This site asks a binder to cover nonpolar side chains and satisfy exposed backbone groups along a helical stretch and the loop that follows it, while accommodating charges of both signs. The target is an antibiotic biosynthesis monooxygenase from a Caldilineaceae bacterium, possibly a single domain of it, and the binder is an antibody Fv.

Target sequence: MAYFATFQGTAAEEHIDTVHEAVRILEQESQGQPGLIRYEFYQSAENPAIFLLFTIWESAADLRAHVASDAHERHVASLPQGAWAIPPVKTDWLRLD

Starting design: VH: QVQLQESGPGLVKPSETLSLTCTVSGGSGSSLFWSWIRQPPGKGLEWIGYITYVGNPDYNPSLKSRVTISVDTSKKQFSLKLSSVTAADTAVYYCARPKAIYYFLASAIWGQGTMVTVSS VL: QSALTQPASVSGSPGQSITISCTGTSSDIYIFEDVSWYQQHPGKAPKFMIYDFDFRPSGVSNRFSGSKSGNTASLTISGLQAEDEADYYCSSLASPYVLAFGGGTKLTVL

Here is the predicted structure of the unmutated complex.
Amino acid sequence: MAYFATFQGTAAEEHIDTVHEAVRILEQESQGQPGLIRYEFYQSAENPAIFLLFTIWESAADLRAHVASDAHERHVASLPQGAWAIPPVKTDWLRLD
Amino acid sequence: QVQLQESGPGLVKPSETLSLTCTVSGGSGSSLFWSWIRQPPGKGLEWIGYITYVGNPDYNPSLKSRVTISVDTSKKQFSLKLSSVTAADTAVYYCARPKAIYYFLASAIWGQGTMVTVSS
Amino acid sequence: QSALTQPASVSGSPGQSITISCTGTSSDIYIFEDVSWYQQHPGKAPKFMIYDFDFRPSGVSNRFSGSKSGNTASLTISGLQAEDEADYYCSSLASPYVLAFGGGTKLTVL
């Protein structure tokens, strides 16, 4: 059963461009992760500090492996302290029948 | 496999700067985070801070004004400087290699610790 | 530190199961995205026992298990043995980008 999760974070105002570039790279480096079906970042048209990641995985375990992956760890390590004013928060979704 | 060794003076005078080095050996992969933790005698563990492989530090707010962590990736070393020490800074100091899972750091590998006493 | 609360001590008899709790004191949802557990015998460095609430690193006995419910993570030790007598610490975020350890729990095996 496919696993649907979104992540929404708010960049610190002085770091919007830094976060934008970092999440663009993370999206590129995440392609090919085991069990990945969809992995796309969006920036809010109303507030440029808000970023949304939309993901679909073959299983929840695949997402769990991804957030512990080298690609994800490099992403976290590349960001300056305080880059996120609100770090990304995960929401799980059920597909409507 | 990855091994960590703390080194530095075991005795530091009050008001001076405590300076420690952690030397990393072994292992086949690059570590992305390096951290320092301390433990006063008979007390619990206190996170001091970390530094990333690109040189981005983050510090415990209670120590931030006195702490500098730095890294020399070419020597596989990272260091701790804690300024203006008092007797309250007497502790065993550990270096550690954390693993990031999402935005959390788990201290996967620890050095054996080095005792630092702050005394006249 | 104050962000994570552990009982000061717990005790059990050989062969029993015991549980050590670690409770977040903030309602911030990202604080309990991951909890790790450490065992420390007197005079030794802490040993990494559990990460991501319930994962055991290689070489850790399956008598050690972790779980979570709400703002509380738990370390359970089954088949309690004399060598399990030690201090146990949890660790998680205290606030965004700030790590904390719980105050520690002394486990006594009677």
């Amino acid at each position: 059963m496919a696993y649907f999760a979104t992540f929404q974070g708010t960049a610190a105002e002085e770091h919007i461009d830094t976060v934008h570039e970092a999440v663009r790279i993370l999206e590129q480096e995440s392609q090919g992760q085991p069990g990945l079906i969809r992995y796309e970042f969006y920036q809010s048209a109303e507030n440029p500090a808000i970023f949304l990641l939309f993901t679909i995985w073959e299983s929840a375990a695949d997402l769990r492996a991804h957030v512990a992956s080298d690609a994800h760890e490099r992403h976290v390590a590349s960001l300056p302290q305080g880059a996120w004013a609100i770090p990304p928060v995960k929401t799980d979704w059920l597909r409507l029948d | 496999q990855v091994q960590l060794q703390e080194s530095g003076p075991g005795l530091v005078k009050p008001s001076e700067t405590l300076s420690l080095t952690c030397t990393v050996s072994g292992g086949s992969g690059s570590s992305l985070f390096w951290s320092w933790i301390r433990q006063p005698p008979g007390k619990g563990l206190e996170w001091i801070g970390y530094i990333t492989y690109v040189g981005n530090p983050d510090y415990n707010p209670s120590l931030k004004s006195r702490v500098t962590i730095s890294v020399d990736t070419s020597k596989k070393q990272f260091s701790l400087k804690l300024s203006s020490v008092t007797a309250a800074d007497t502790a065993v100091y550990y270096c550690a290699r954390p693993k990031a899972i999402y935005y959390f750091l788990a201290s996967a590998i620890w050095g054996q610790g080095t005792m630092v006493t702050v005394s006249s | 530190q104050s962000a994570l609360t552990q009982p000061a001590s717990v005790s059990g008899s050989p062969g029993q199961s015991i549980t050590i709790s670690c409770t977040g004191t903030s309602s911030d949802i990202y604080i309990f995205e991951d909890v790790s557990w450490y065992q420390q015998h007197p005079g030794k460095a802490p040993k990494f026992m559990i990460y991501d609430f319930d994962f055991r690193p290689s070489g850790v006995s399956n008598r050690f298990s972790g779980s979570k419910s709400g703002n509380t993570a738990s370390l359970t030790i089954s088949g309690l043995q004399a060598e399990d007598e030690a201090d146990y610490y949890c660790s998680s975020l205290a606030s965004p980008y700030v790590l904390a350890f719980g105050g520690g729990t002394k486990l006594t095996v009677l």

All structures here are modeled, so every effect on binding is a prediction rather than a measurement. Binder residues carry the prefix H: (heavy chain) or L: (light chain), and target residues carry none. Numbering is sequential along each chain and follows no antibody scheme.

In the starting design, CDR-H1 and CDR-H2 meet the target between Glu73 and Gln81, and CDR-H3 reaches Phe7, Val67, Glu73, Trp84 and Pro88. CDR-L2 pairs with Arg64, while CDR-L3 lies along the loop from Gly82 to Pro87. Each mutant is built on and compared with the baseline, the best design up to that point.

The CDR-H2 replacement H:D58N improves predicted binding. H:Asn58 still rests against Gln81, though without the hydrogen bond made by the aspartate. Nearby, H:Asn56 gains hydrogen bonds to the backbone of Ala77 and Ser78, and H:Tyr102 picks up His72. Removing the charge may let CDR-H2 settle more favorably on the end of the helix. This mutant becomes the baseline.

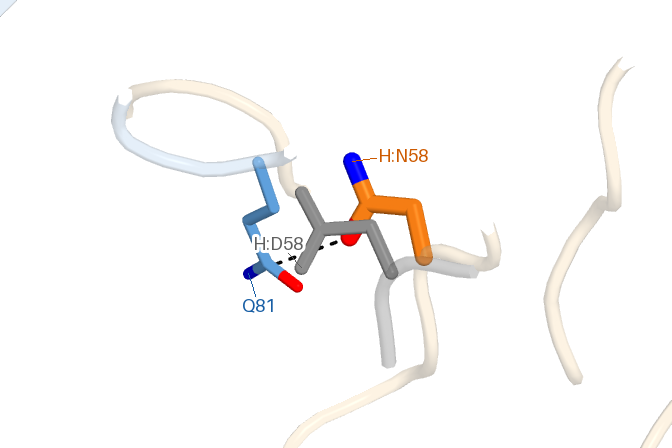
H:D58N beside Gln81, with the old side chain in gray, the new one in orange and the target in blue. The close-ups each come from a single predicted structure, whose polar contacts are dashed; the description keeps to bonds found in a majority of the models.

With H:T52S, also in CDR-H2, predicted binding is essentially unchanged. Serine, like threonine, touches Ala77 and hydrogen-bonds to its backbone, so the methyl group appears dispensable. The contacts of H:Tyr102 with His72 and L:Tyr30 with Pro87 lapse without evident cost. Threonine stays.

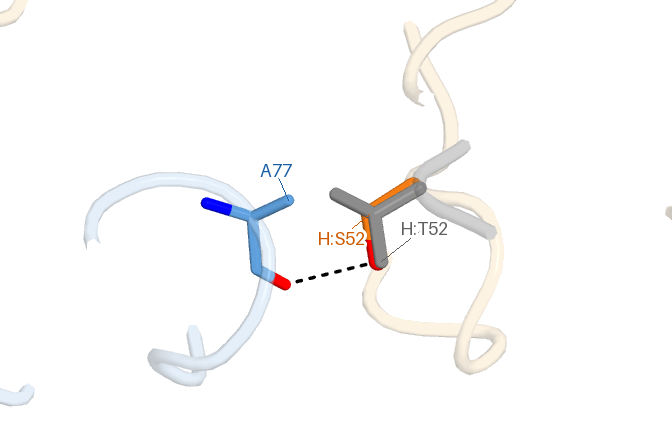
H:T52S next to Ala77.

In CDR-L1, L:Y30V leaves predicted binding about the same. The tyrosine lies against Pro87, whereas the shorter valine makes no lasting contact with the target. That contact seems to contribute little, and the baseline stands.

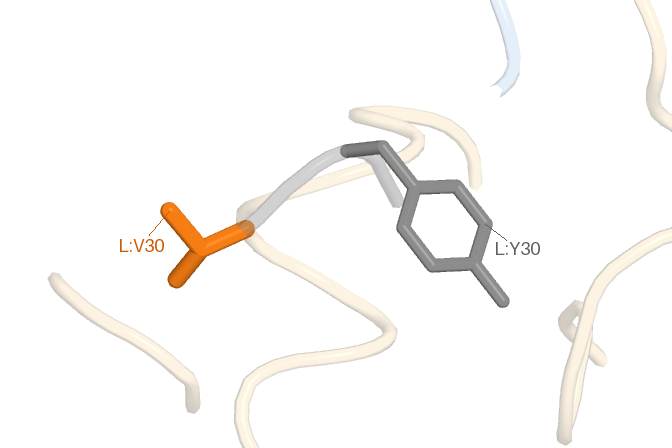
L:Y30V, with the old binder superposed on the new pose and no target residue near enough to draw.

For H:N56D/H:I101T/L:Y97A, predicted binding is sharply reduced. In the baseline, H:Asn56 bonds to the backbone of Ala77 and Ser78, H:Ile101 of CDR-H3 covers Ala68, and L:Tyr97 of CDR-L3 leans on Gln81. The mutant cannot be placed reliably, so its contacts are unknown. Loss of the amide donor and of nonpolar surface could both matter, but no single replacement can be blamed, and all are discarded.

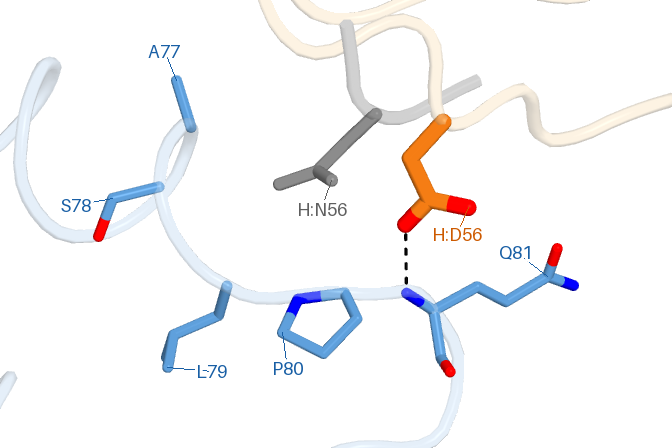
H:N56D with the target segment from Ala77 to Gln81.

H:N56I/H:Y103D/L:Y30D greatly reduces predicted binding and is set aside. It removes the amide of H:Asn56, the ring next to Pro87, and H:Tyr103, which sits among Val76, Trp84 and Pro88 and hydrogen-bonds to Trp84. A carboxylate would probably suit that nonpolar patch poorly, although the model gives no dependable arrangement in which to check this.

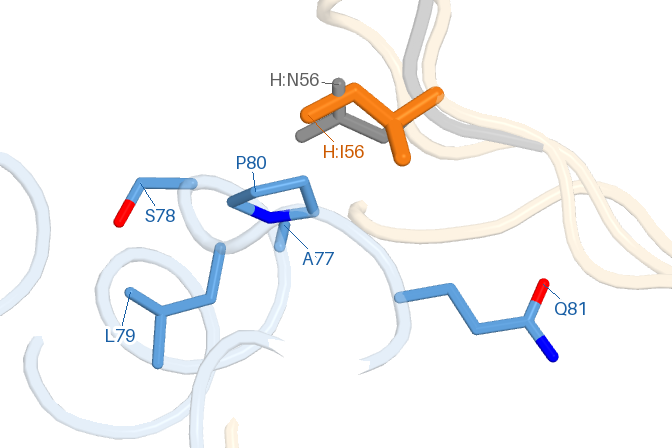
H:N56I superposed on the earlier design's pose, beside Ala77 through Gln81.

On making H:Y102I in CDR-H3, predicted binding is strongly reduced. The tyrosine contacts Phe7, Val67 and His72, bonds to the Pro88 backbone, and pairs its own backbone with that of Val67. Isoleucine still touches Val67 and makes a backbone hydrogen bond to His72, but the other interactions disappear, and H:Lys99 loses its hold on Ala68 and Glu73. Branching at the beta carbon, close to the main chain, may distort the loop in addition to the loss of the ring. Tyrosine is retained.

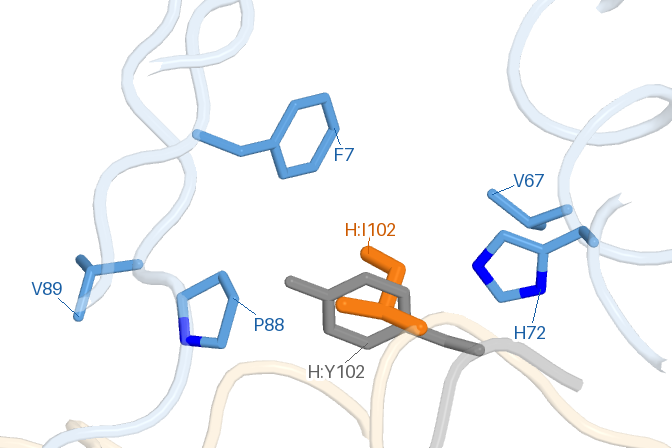
H:Y102I among Phe7, Val67, His72, Pro88 and Val89.

The pair H:V54L/H:K99R has no appreciable effect on predicted binding. In CDR-H2, leucine reaches Ser78, which valine only grazes. In CDR-H3, arginine preserves the lysine's bond to the Ala68 backbone and its salt bridge with Glu73, and adds a bridge to Asp70. H:Ala100 gains Val76 as H:Tyr102 loses His72. The extra charge pairing brings no evident net benefit, and the pair is not adopted.

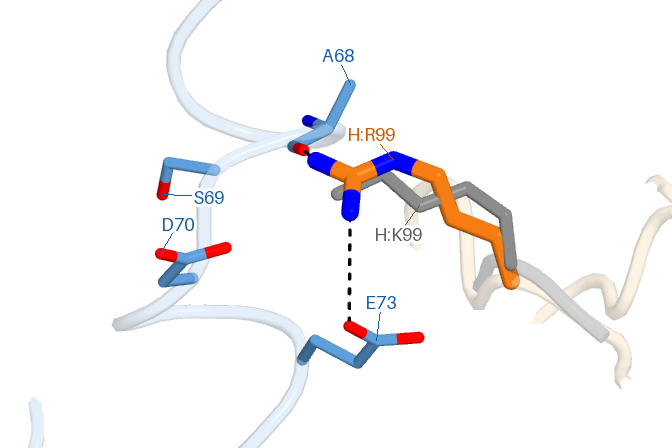
H:K99R with Ala68, Ser69, Asp70 and Glu73.

With H:L32K/H:Y103S/L:Y97F, predicted binding is severely reduced. H:Leu32 of CDR-H1 ordinarily lies against Glu73 and Arg74, H:Tyr103 fills the patch around Trp84, and L:Tyr97 touches Gln81. No trustworthy complex emerges for the mutant. Shrinking H:Tyr103 is a plausible cause, but a lysine near Arg74 or the missing hydroxyl of L:Tyr97 could contribute. The baseline is kept.

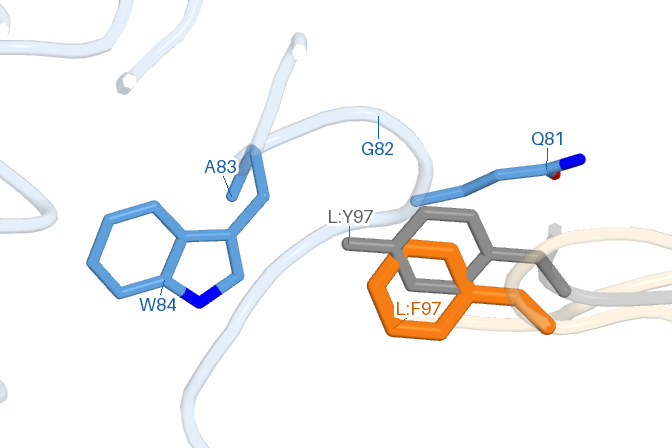
L:Y97F superposed on the earlier design's pose, beside Gln81, Gly82, Ala83 and Trp84.

L:Y30H leaves predicted binding effectively unchanged and is not carried forward. Histidine touches Val89 in place of Pro87, and H:Tyr102 parts from His72. Together with the valine result, this suggests that the CDR-L1 position is fairly permissive.

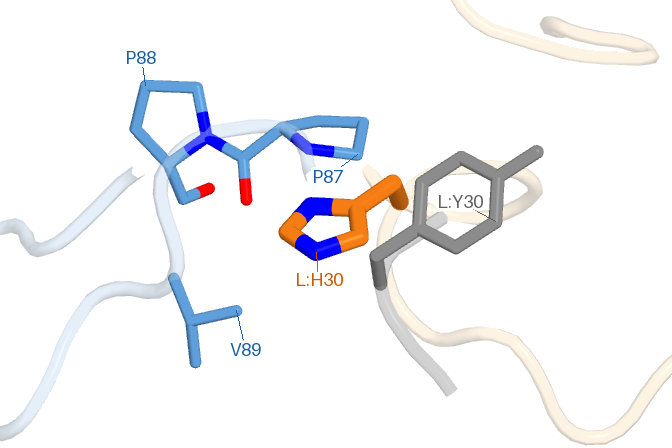
L:Y30H near Pro87, Pro88 and Val89.

The combination H:F33E/H:N56V/H:A100Y produces a large reduction in predicted binding. It puts a charge where H:Phe33 of CDR-H1 covers Val76 and Ala77, removes the amide of H:Asn56, and adds a bulky ring where H:Ala100 fits against Glu73 and bonds to it through the backbone. Lost packing and crowding are both reasonable explanations, but the mutant's placement is too uncertain to distinguish them. None of the replacements is kept.

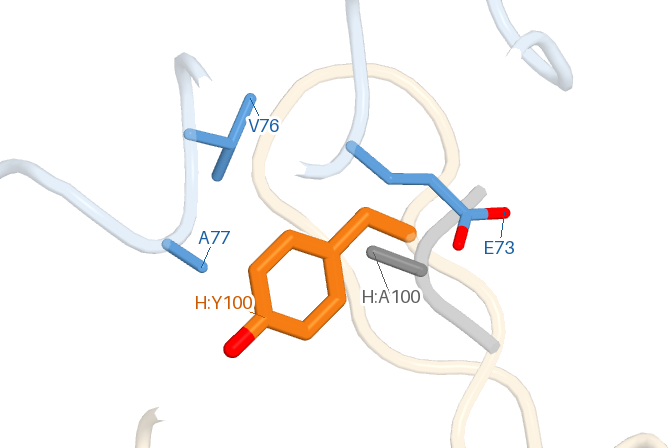
H:A100Y with Glu73, Val76 and Ala77.

For H:I101L/L:D54E, predicted binding is reduced. Leucine gives up the isoleucine's contact with Ala68 and merely brushes Val67, while the longer glutamate in CDR-L2 fails to keep the salt bridge with Arg64. The backbone hydrogen bonds from H:Tyr102 to Val67 and from L:Asp52 to Arg64 also disappear. Both replacements conserve chemical character, which suggests that shape or reach matters at one or both positions. The baseline stays.

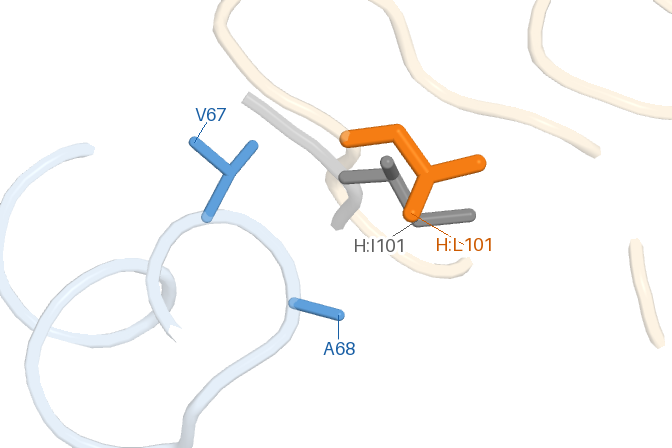
H:I101L beside Val67 and Ala68.

With H:V54L/H:N56F/H:Y102G, predicted binding is improved. H:Phe56 exchanges the asparagine's hydrogen bonds for broad contact across Ser78, Leu79 and Pro80, and H:Leu54 joins it on Ser78. Glycine forfeits the side-chain contacts of H:Tyr102 yet, unlike isoleucine, preserves the backbone pairing with Val67. L:Ile29 also gains Val89. The added CDR-H2 packing may outweigh the missing ring, although this mutant alone cannot apportion the gain. All three replacements enter the baseline.

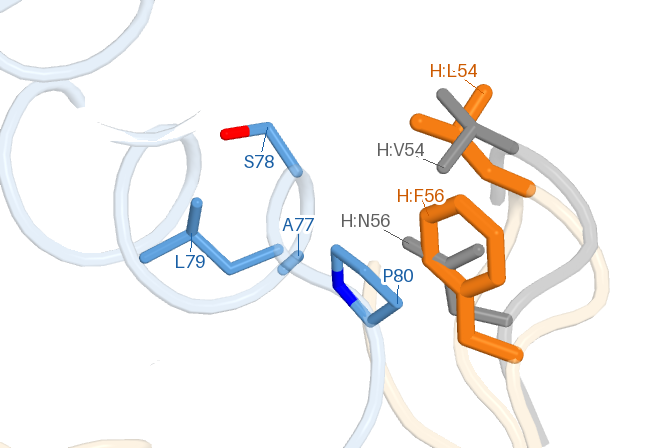
H:N56F and H:V54L with Ala77, Ser78, Leu79 and Pro80.

H:T52S/L:P96I makes no clear difference to predicted binding. Serine forms a bond to the Ala77 backbone that threonine lacks in this baseline, and isoleucine in CDR-L3 meets Pro87 as proline does. Elsewhere H:Ile101 regains Ala68, but H:Tyr103 loses a bond to His75, and L:Tyr97 releases Gly82 and the Trp84 backbone. Gains and losses may cancel, and the pair is left out.

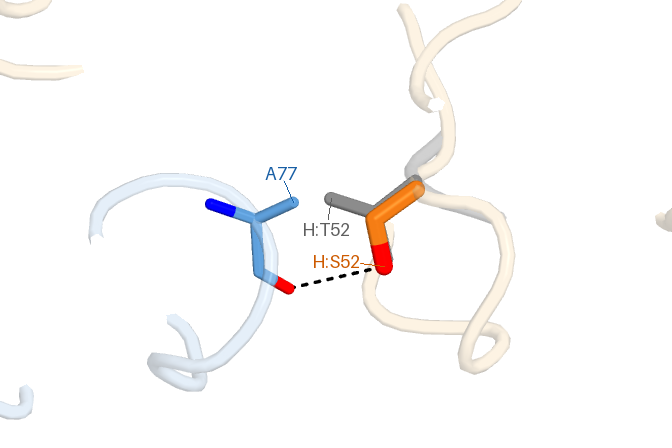
H:T52S shown with Ala77.

After H:A108D/L:F53V, predicted binding is about the same. Neither position, in CDR-H3 and CDR-L2 respectively, engages the target steadily before or after replacement, which probably explains the tolerance. H:Leu32 gains Ala77, and H:Lys99 loses its bond to Ala68. The baseline is unaltered.

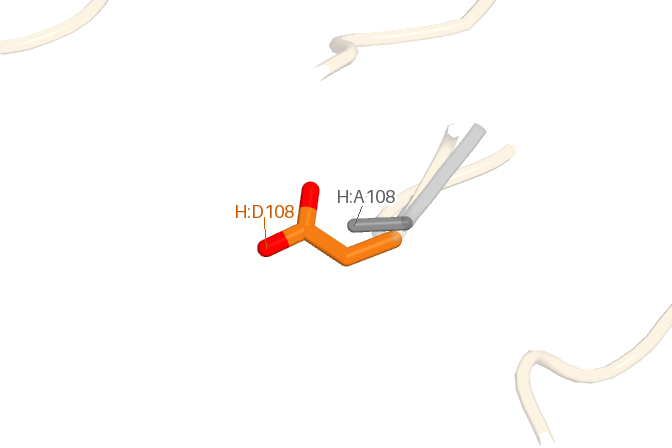
H:A108D, with no target residue close enough to be drawn.

The CDR-H3 mutant H:G102F/H:S107A shows improved predicted binding. Phenylalanine places a ring against Phe7, Val67 and Pro88 while maintaining the backbone pairing with Val67 that glycine makes. Neither H:Ser107 nor H:Ala107 has a stable target contact, so the ring is the likelier source of the gain, though an indirect effect of the alanine is not excluded. Both replacements are carried forward.

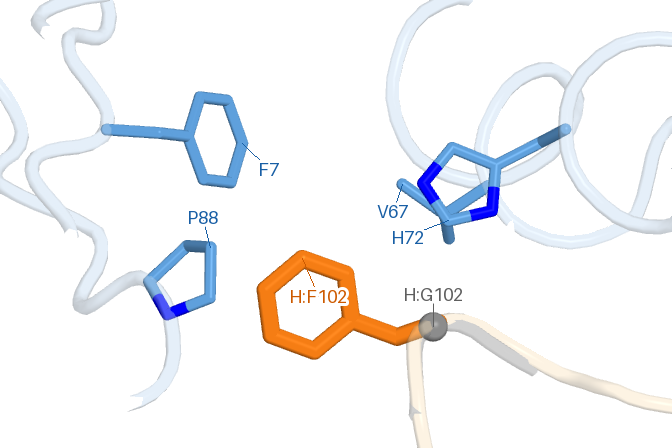
H:G102F among Phe7, Val67, His72 and Pro88.

On this baseline, H:T52S leaves predicted binding practically unchanged. Either side chain touches Ala77 and bonds to its backbone, consistent with a small hydroxyl-bearing residue being sufficient. L:Tyr97 slips from Gln81 without apparent penalty, and threonine remains.

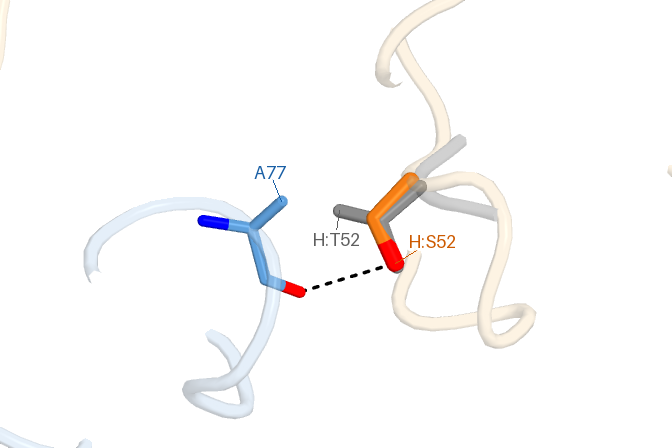
H:T52S alongside Ala77.

H:F102V reduces predicted binding by a wide margin and is rejected. Valine retains contact with Val67 but loses Phe7, Pro88 and the backbone hydrogen bond. It thus resembles isoleucine, the other beta-branched residue tried here. Because glycine keeps that bond with no side chain at all, branching seems to impose a cost beyond the absence of a ring.

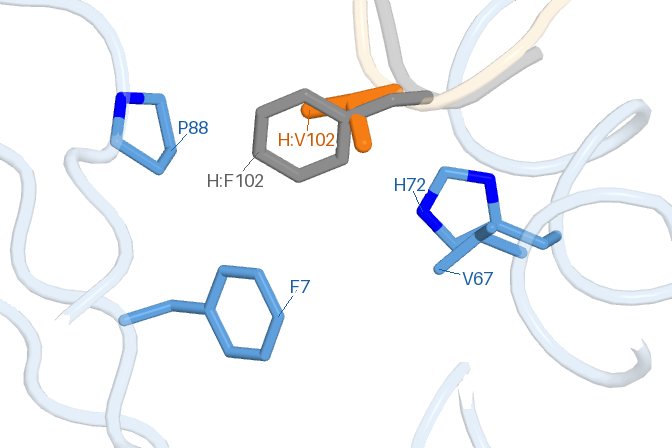
H:F102V with Phe7, Val67, His72 and Pro88.

With the reversion H:F56N, predicted binding is reduced. Asparagine touches only Pro80, where phenylalanine spans Ser78 to Pro80, and it does not recover its earlier hydrogen bonds. L:Tyr97 also loses Gln81. This single replacement supports a contribution from the H:Phe56 ring itself, and phenylalanine is kept.

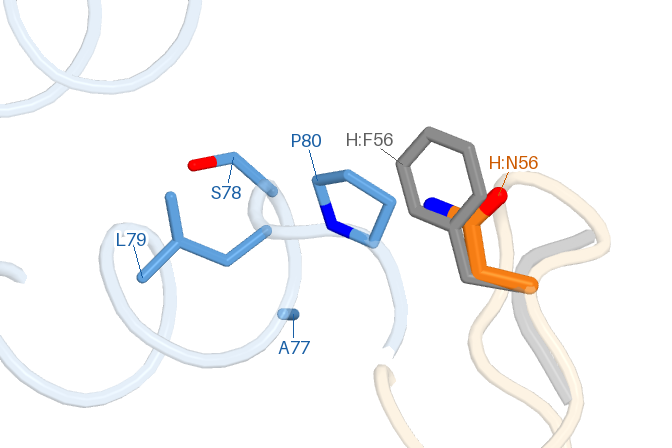
H:F56N beside Ala77, Ser78, Leu79 and Pro80.

The best design overall carries H:V54L/H:N56F/H:D58N/H:Y102F/H:S107A, with the light chain unaltered. Its predicted binding is greatly improved over the start, and its interface is modeled with moderate confidence.

Final design: VH: QVQLQESGPGLVKPSETLSLTCTVSGGSGSSLFWSWIRQPPGKGLEWIGYITYLGFPNYNPSLKSRVTISVDTSKKQFSLKLSSVTAADTAVYYCARPKAIFYFLAAAIWGQGTMVTVSS VL: QSALTQPASVSGSPGQSITISCTGTSSDIYIFEDVSWYQQHPGKAPKFMIYDFDFRPSGVSNRFSGSKSGNTASLTISGLQAEDEADYYCSSLASPYVLAFGGGTKLTVL

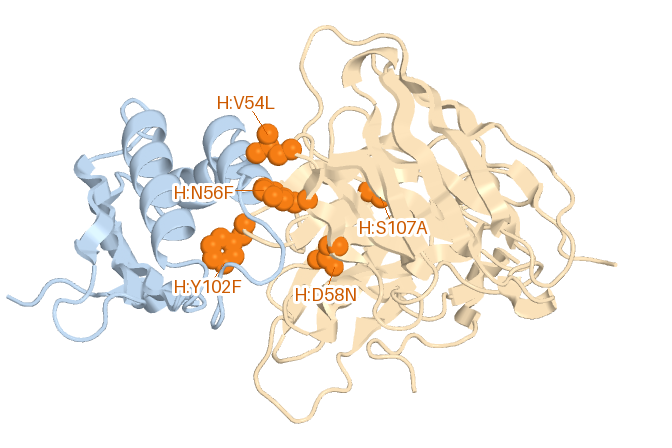
The whole final complex, with the target in pale blue, the binder in pale orange and side chains that differ from the start as orange spheres.

Against this target, the predictions favor aromatic side chains on the nonpolar patches, supported by hydrogen bonds to the target backbone. The best-supported choices are H:Phe102, which meets Phe7, Val67 and Pro88 while pairing its backbone with Val67, and H:Phe56, which covers Ser78 to Pro80. Beside Gln81, neutral H:Asn58 is preferred to aspartate. H:Tyr103, H:Phe33 and L:Tyr97 also appear worth preserving, as do the small H:Ala100, H:Ile101 on Ala68 and the short acidic L:Asp54 facing Arg64, although these are tested only in combination.

The predictions tolerate serine for H:Thr52 and valine or histidine for L:Tyr30. They disfavor beta-branched residues in place of H:Phe102, combinations that exchange interface rings for small or charged side chains, and even conservative replacements when the backbone pairing with Val67 and the L:Asp54 salt bridge with Arg64 are lost.